# Design review: a nanobody on the sheet and helix of an inhibitor I9 domain

## The site and the starting interface

The residue that gives this site its character is a lysine: a positive charge on a β-strand, with greasy and polar side chains around it. The target is an inhibitor I9 domain-containing protein from the fungus Rhizoctonia solani. The binder is a nanobody, numbered sequentially along the chain shown. Structures and outcomes alike are computed here; no assay has tested any of them.

Target sequence: MDTLPKYLVMLHDDVLKEDVDAITTGLVKAGGQITSEYSSTSNTFGALITNDYKQVLDDRSHPLGSKVMKIELDTLVRVH

Starting binder sequence: QVKLQQSGGGLVQPGGSLRLSCAASESISSADSAGWYRQAPGNQRELVATITSRGSAIYADSVKGRFTISRDNAKNTVYLQMNNLEPGDTAVYYCNLLLEGESGEAELYWGQGTQVTVSS

Predicted structure:
Amino acid sequence: MDTLPKYLVMLHDDVLKEDVDAITTGLVKAGGQITSEYSSTSNTFGALITNDYKQVLDDRSHPLGSKVMKIELDTLVRVH
Amino acid sequence: QVKLQQSGGGLVQPGGSLRLSCAASESISSADSAGWYRQAPGNQRELVATITSRGSAIYADSVKGRFTISRDNAKNTVYLQMNNLEPGDTAVYYCNLLLEGESGEAELYWGQGTQVTVSS
Repeated sequence: MDTLPKYLVMLHDDVLKEDVDAITTGLVKAGGQITSEYSSTSNTFGALITNDYKQVLDDRSHPLGSKVMKIELDTLVRVH
Repeated sequence: QVKLQQSGGGLVQPGGSLRLSCAASESISSADSAGWYRQAPGNQRELVATITSRGSAIYADSVKGRFTISRDNAKNTVYLQMNNLEPGDTAVYYCNLLLEGESGEAELYWGQGTQVTVSS
């Protein structure tokens, strides 16, 4: 049985809607899947993120990565 | 075990329409996310569309404006409406459903696949 990591992504509280859209659209284009919508209350969204795209978001010098406050593992998803 | 039963595929001429269905054997009310993927021979499986529990949808660029993902919790079914089909849309289409358990465990289920063929 395979597993995939599901992450919670927290963005800085000063990000714009355009930044959120760029990050989530790029995530999906790279092969990920949004699992919970962005909440402006908590500045978080949930996603299955490919390893390559996660490296982009982890890179604080990258324009998209600079918007990310932290990425936490939420759970491992069992794949059936 | 949740089972996803797909239907609605087939052979269609360019410009035609199909609606794919993905029916779950259990309630999808708790599903965080559902998606449609496709795989053509010799290619990797690619995302077509995804939808969250609140109805927010994201699409691959190649299908934007032509395809619509939706979910009907009352029927435990996720749909993909495909309009203005092109030969490049020919593939086996797979749905998935991400269900989250009470203790935070998550399970990703895949449908069996349905063939869509766009040919003149």

The lysine is the target's Lys6. Nearby strands supply the target's Gln33, Ile34, Thr35, Leu48 and Val77, a helix offers Thr25, Val28 and Lys29, and Glu37 and His80 sit in loops.

In the starting design, the binder's CDR1 places Asp32 in a salt bridge with Lys6 and Ser33 in hydrogen bonds with Gln33 and the backbone of Ile34. CDR2 rests Ile58 on Val28 and Ile34. In CDR3, Asn96 hydrogen-bonds to Gln33, Leu98 packs against Lys6, Thr35 and Val77, and Leu108 lies on Val79 while its backbone pairs with those of Arg78 and His80. This design is the first incumbent.

## CDR3 beside Lys6 and the strands

The first step makes one CDR3 change, Glu100→Arg. Predicted affinity is essentially unchanged, and the incumbent stays. Glu100 has no steady contact with the target, whereas Arg100 comes near the target's Lys6, like charge facing like. Having had no contact to lose, the position probably matters little.

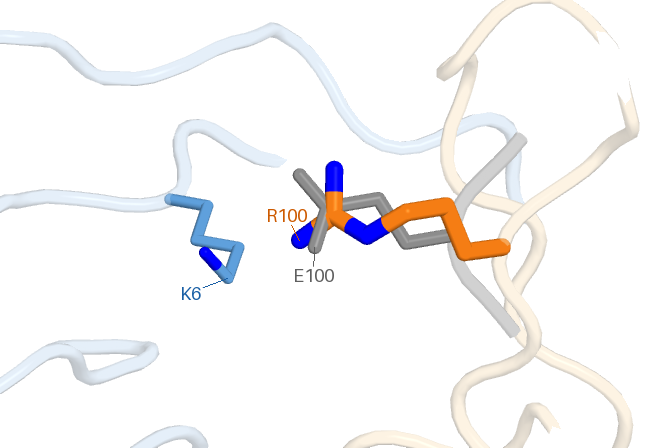
Close-up of Glu100→Arg, with the old side chain gray, the new one orange and the target's Lys6 blue. These views use one predicted model apiece and draw its polar contacts as dashes; some don't hold up in repeat predictions, and the text doesn't count them.

The next step combines Ile58→Ser in CDR2 with Asn96→Leu, Leu98→Ile and Tyr109→Leu in CDR3. Predicted affinity falls sharply, so the incumbent stays. The old side chains cover Val28 and Ile34, hydrogen-bond to Gln33, pack around Lys6 and lie on His80, respectively. The model finds no reliable placement for the new ones. Swapping greasy for polar at 58 and the reverse at 96 is a plausible source of trouble, but the group can't be divided.

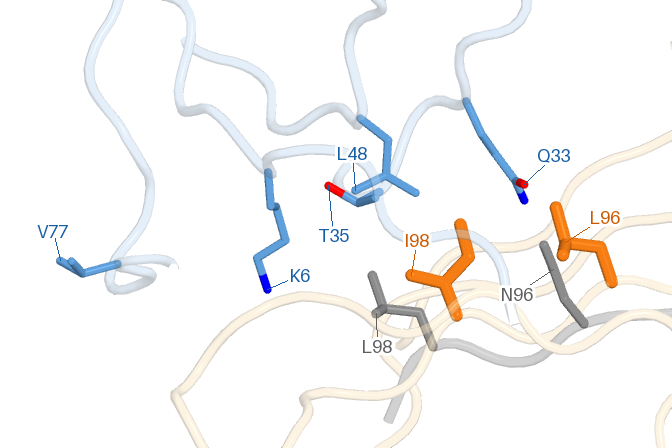
Close-up of Leu98→Ile and Asn96→Leu, with the target's Lys6, Gln33, Thr35, Leu48 and Val77.

## CDR2 over the helix, and the CDR3 edge

Here the change is Thr50→Trp, alone, in CDR2. It is predicted to impair binding severely, and the incumbent stays. Thr50 only grazes the target's Val28, Gln33 and Ile34, and the model can't place Trp50 with confidence. Tryptophan is far larger than threonine, so crowding is the likely problem.

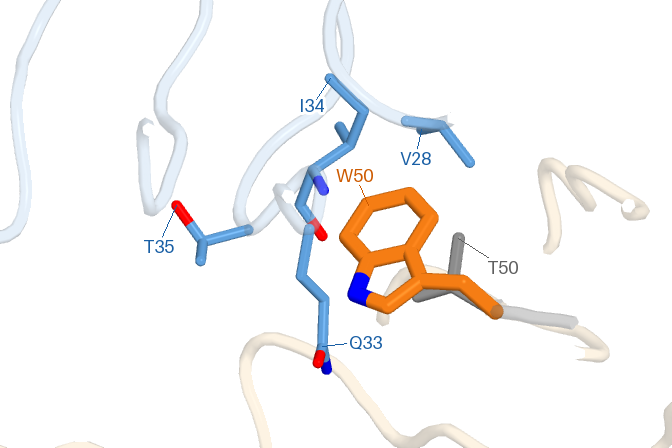
Close-up of Thr50→Trp, the variant laid onto the earlier design's pose, with the target's Val28, Gln33, Ile34 and Thr35.

Four changes follow together: Asp32→Asn in CDR1, and Asn96→Ser, Gly104→Ala and Leu108→Phe in CDR3. Predicted affinity again drops a long way, and the incumbent stays. At stake are Asp32's salt bridge with Lys6, Asn96's hydrogen bond to Gln33 and Leu108's packing on Val79; Gly104 has no steady contact. With no dependable pose for the variant, the contacts don't show which change is responsible.

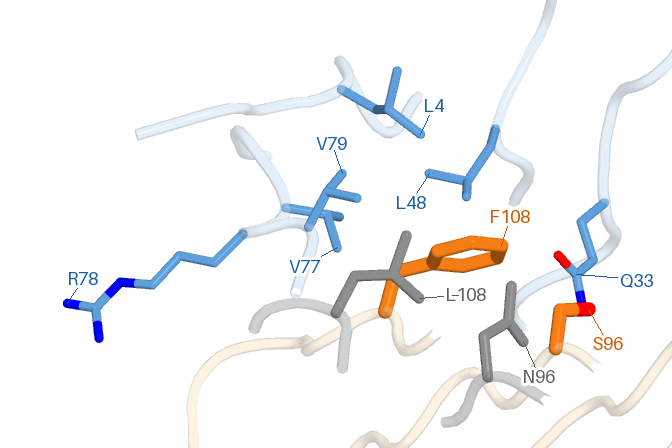
Close-up of Leu108→Phe and Asn96→Ser, with the target's Leu4, Gln33, Leu48, Val77, Arg78 and Val79.

## CDR1 between Lys6 and Gln33

Asp32→Lys reverses a charge in CDR1. Predicted affinity hardly moves, and the incumbent stays. Asp32's salt bridge with the target's Lys6 disappears, and Lys32 merely brushes Thr35. That so little changes suggests the salt bridge contributes little to the predicted affinity in this pose.

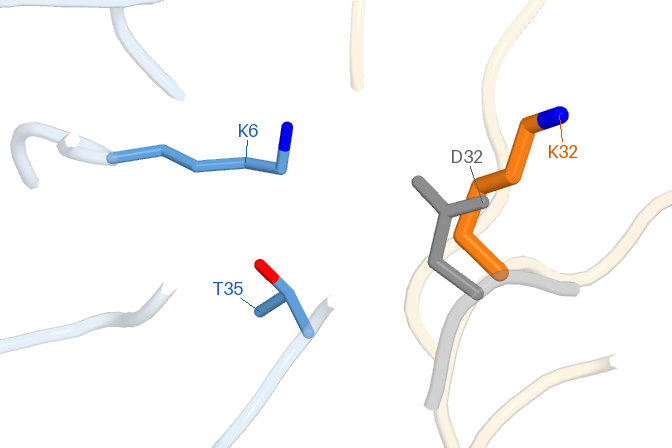
Close-up of Asp32→Lys, with the target's Lys6 and Thr35.

The following step joins Asp32→Asn, Ser33→Asp and Gly35→Asn in CDR1 to Leu108→Ile in CDR3. The outcome is a large predicted loss, and the incumbent stays. Ser33 bonds to Gln33 and the backbone of Ile34 and packs on Thr35, Gly35 just touches Gln33, and Leu108 covers Val79. None of the replacements is placed reliably, so the cause stays open.

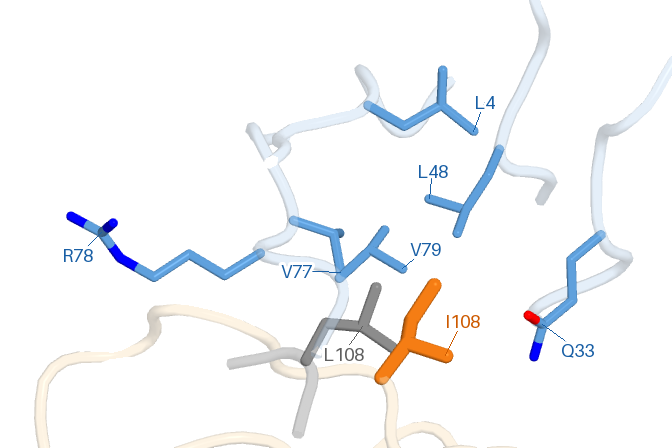
Close-up of Leu108→Ile, with the target's Leu4, Gln33, Leu48, Val77, Arg78 and Val79.

Ser33→Tyr then tests that CDR1 position by itself. Predicted affinity falls sharply, and the incumbent stays. The small serine makes its hydrogen bonds close against the target's strand; the model has no trustworthy position for the tyrosine. A large aromatic ring probably doesn't fit where serine does.

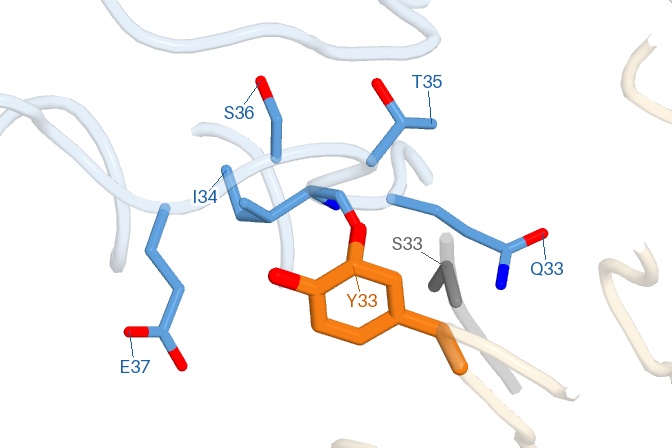
Close-up of Ser33→Tyr, with the target's Gln33, Ile34, Thr35, Ser36 and Glu37.

## The Glu37 loop and the last strand

In CDR2, Arg54→Gln removes a positive charge beside the target's Glu37. The design ranks level with the incumbent, which stays. Arg54 packs on Glu37, while Gln54 makes only light contact with it. Ser33 also loses its bond to the backbone of Ile34 and its packing on Thr35. The contacts look poorer, yet the prediction barely responds, and they don't explain why.

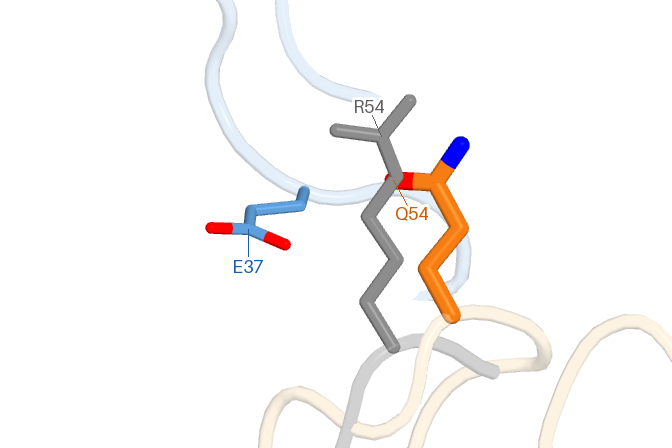
Close-up of Arg54→Gln, with the target's Glu37.

Leu108→Thr is the next change, alone in CDR3. Binding is predicted to suffer badly, and the incumbent stays. Leu108 packs on the target's Val79 and pairs backbone to backbone with Arg78 and His80; the threonine variant has no pose firm enough to read. Threonine is smaller and more polar, which likely suits this greasy contact less well.

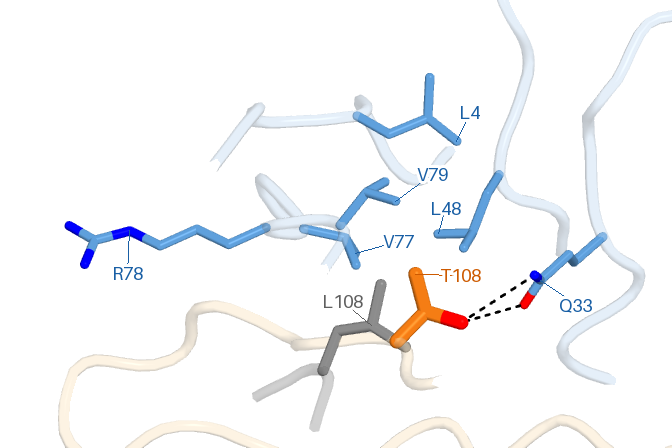
Close-up of Leu108→Thr, with the target's Leu4, Gln33, Leu48, Val77, Arg78 and Val79.

## CDR1 against Gln33 and Thr35

Gly35→Pro changes one CDR1 residue. Predicted affinity rises plainly, and the proline variant becomes the incumbent. Gly35 scarcely meets the target's Gln33, but Pro35 packs on it. The whole pose shifts: Ser33 and the framework's Tyr37 give up hydrogen bonds to Gln33, while Asp32 moves onto Thr35, with its negative charge near that of Glu37. Proline's added side-chain surface may help, though the shift makes any single cause uncertain.

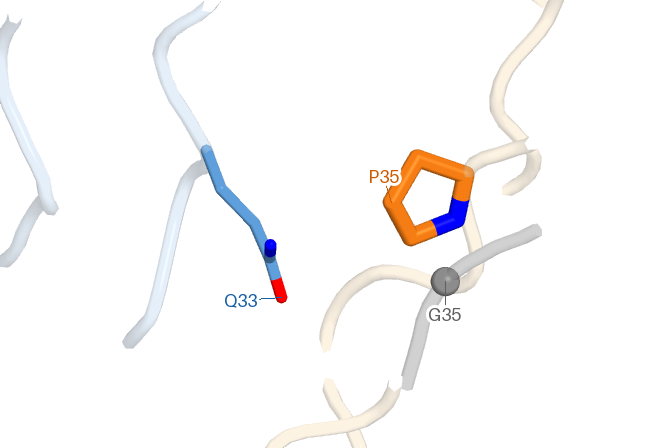
Close-up of Gly35→Pro, with the target's Gln33.

On this new incumbent, the next step groups Asp32→Tyr in CDR1, Tyr59→Gln in CDR2, and Ala106→Val and Leu108→Phe in CDR3. Predicted affinity falls steeply, and the incumbent stays. Asp32 now sits on Thr35, Tyr59 and Ala106 barely reach Lys29 and Val77, and Leu108 packs on both Leu48 and Val79. The variant's pose is too uncertain to show which replacement does the damage.

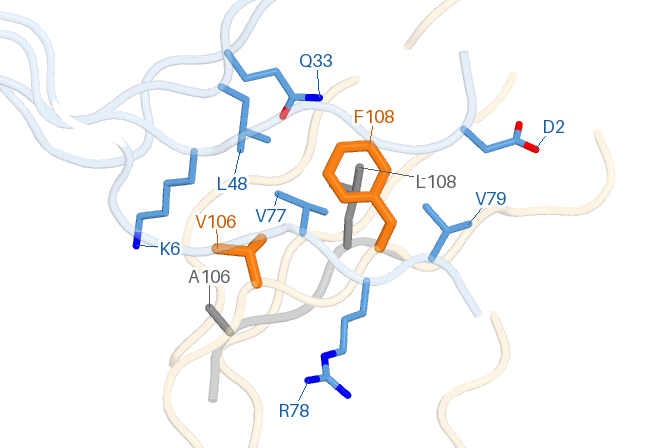
Close-up of Leu108→Phe and Ala106→Val, with the target's Asp2, Lys6, Gln33, Leu48, Val77, Arg78 and Val79.

Asp32→Glu keeps the charge and lengthens the side chain. It is predicted to improve binding by a large margin and becomes the incumbent, with Pro35 retained. Asp32 packs on the target's Thr35 alone; Glu32 also covers Ile34 and Ser36, still with like charge near Glu37. The framework's Leu47 gains packing on Lys29, and Ser33 loses its packing on Gln33. Since the charge is the same, the extra reach is the likelier reason.

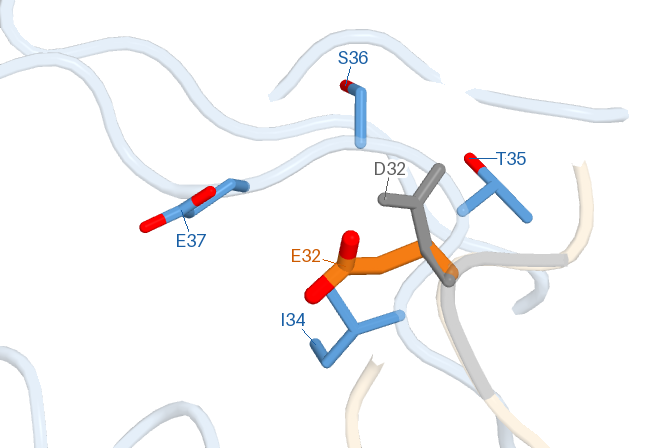
Close-up of Asp32→Glu, with the target's Ile34, Thr35, Ser36 and Glu37.

## The strand edge, His80 and Lys6

Four changes now come together: Glu32→Asn and Ser33→Leu in CDR1, Arg54→Asn in CDR2 and Glu107→Trp in CDR3. Predicted affinity falls far below the incumbent's, and the incumbent stays. Asn32 loses all steady contact, and Asn54 swaps a salt bridge with the target's Glu37 for a hydrogen bond to Asp21. Trp107 still packs on Arg78 and His80 but drops the hydrogen bond to His80. Leu33 does gain packing on Ile34, Ser36 and Glu37. The pose shifts too, and the lost polar contacts may outweigh the gains.

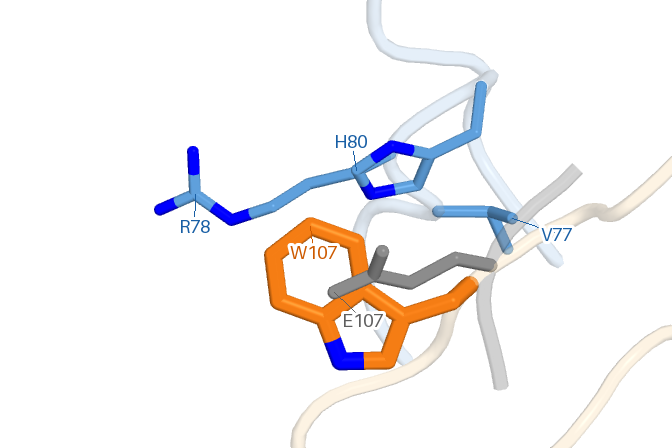
Close-up of Glu107→Trp, with the target's Val77, Arg78 and His80.

Leu108→Val is a small trim in CDR3. Even so, the predicted loss is large, and the incumbent stays. Val108 keeps the backbone pairing with the target's Arg78 and His80 and the packing on Val79, but no longer packs on Leu48. Tyr109 even gains a hydrogen bond to His80. Valine's shorter side chain probably leaves the greasy contact underfilled.

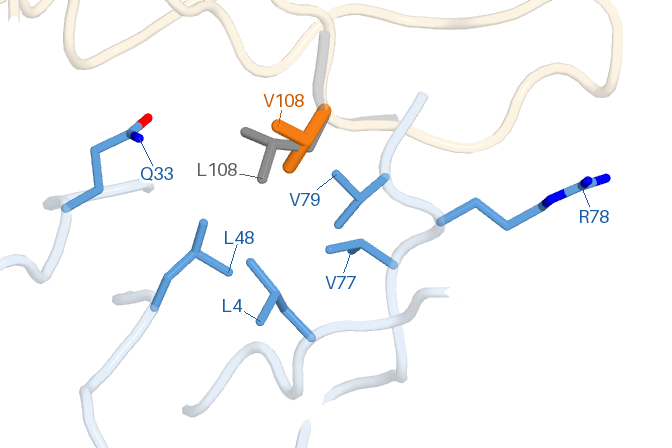
Close-up of Leu108→Val, with the target's Leu4, Gln33, Leu48, Val77, Arg78 and Val79.

Ala106→Glu puts a negative charge in CDR3. Predicted affinity stays about level, and so does the choice of incumbent. Ala106 hardly touches the target's Val77, whereas Glu106 forms a salt bridge with Lys6. The charges match well, but the new contact appears to add little on its own.

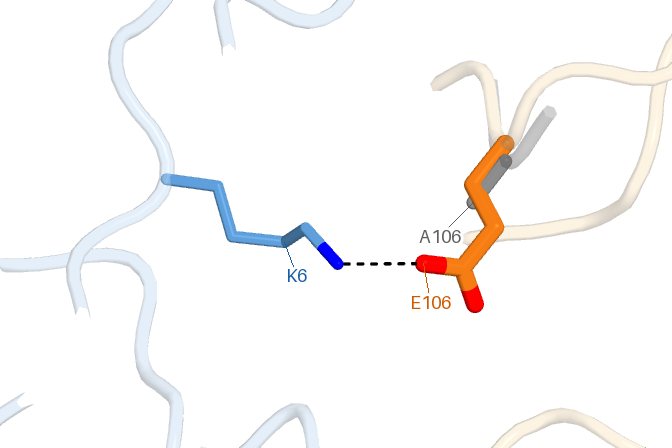
Close-up of Ala106→Glu, with the target's Lys6.

## The helix end and Lys6 together

The same Ala106→Glu returns here alongside Ser56→Arg and Ala57→Thr in CDR2 and Leu99→Ile in CDR3. Predicted affinity rises plainly, and all four changes enter the incumbent. Arg56, where serine had no steady contact, hydrogen-bonds to the target's Thr24, Thr25 and the backbone of Asp21. Glu106 again pairs with Lys6, while positions 57 and 99 have no steady contact before or after. Arginine's long polar reach may contribute, but no variant isolates it.

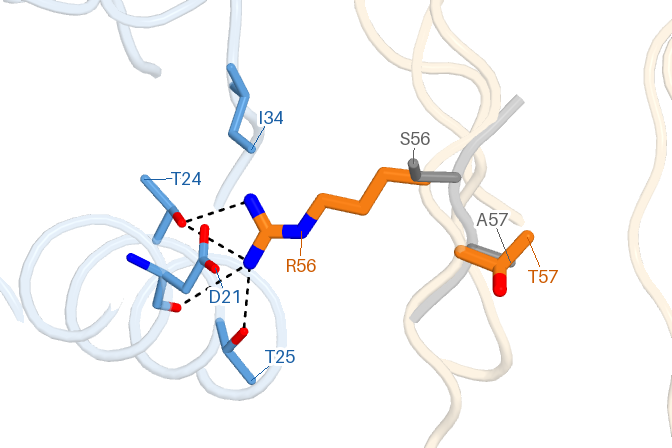
Close-up of Ser56→Arg and Ala57→Thr, with the target's Asp21, Thr24, Thr25 and Ile34.

Against that incumbent, the last step makes Glu32→Pro and Pro35→Gly in CDR1, Ile58→Asp in CDR2 and Glu106→Leu in CDR3. Predicted affinity falls sharply, and the incumbent stays. Pro32 only skims the target's Thr35, Gly35 loses its predecessor's packing on Gln33, and Asp58 keeps Val28 but not Thr25 or Lys29. Leu106 trades the salt bridge for packing on Lys6 and Val77. Ser33 and Tyr37 regain hydrogen bonds to Gln33, evidently without making up the difference. Lost contact across several positions is a reasonable explanation, but the shares are unknown.

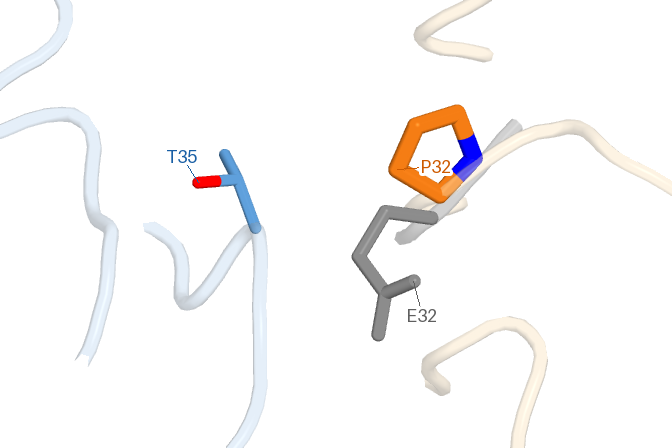
Close-up of Glu32→Pro, the old binder laid onto the new pose, with the target's Thr35.

The best design overall is therefore the incumbent from the step before, carrying Asp32→Glu, Gly35→Pro, Ser56→Arg, Ala57→Thr, Leu99→Ile and Ala106→Glu. Its predicted affinity is far above the starting design's, and its modelled interface is confident.

Final binder sequence: QVKLQQSGGGLVQPGGSLRLSCAASESISSAESAPWYRQAPGNQRELVATITSRGRTIYADSVKGRFTISRDNAKNTVYLQMNNLEPGDTAVYYCNLLIEGESGEEELYWGQGTQVTVSS

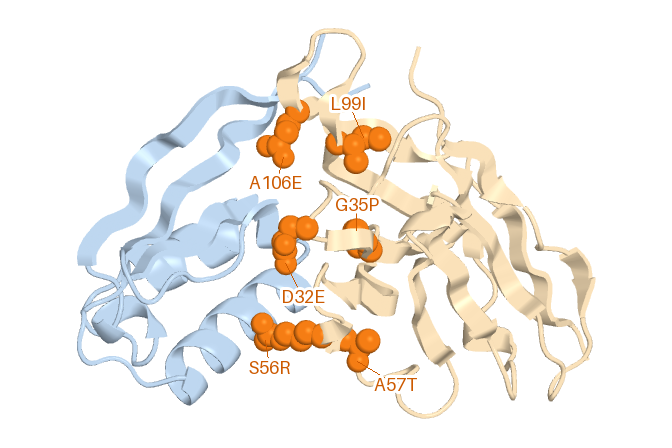
The whole final complex, target pale blue and binder pale orange, with side chains that differ from the start shown as orange spheres.

## What this target wants from a binder

The predictions favor a CDR1 that lies close along the target's Gln33 to Glu37 stretch. With proline at 35, position 32 does best with glutamate, long enough to cover Ile34, Thr35 and Ser36. Position 33 favors small, polar serine; tyrosine alone is costly, and aspartate and leucine appear only in groups that fail. Proline at 35 helps by itself.

In CDR3, leucine at 108 is the clearest requirement. Threonine and valine each cost much alone, while isoleucine and phenylalanine fall only in company. Asparagine at 96 and leucine at 98 are sensible to keep for Gln33 and the Val77 surface, though their replacements were never tested singly. Glutamate at 106 suits Lys6 but brings no clear gain alone, and position 100 looks tolerant.

Over the helix, CDR2 should avoid tryptophan at 50 and keep a greasy residue at 58, with the caution that serine and aspartate there were tried only within groups. Arginine at 56 is promising for the polar helix end but unproven by itself. Overall, the predictions favor close-fitting side chains along the strand, a well-filled greasy contact at Leu48 and Val79, and charge used as a supplement to packing, not a substitute for it.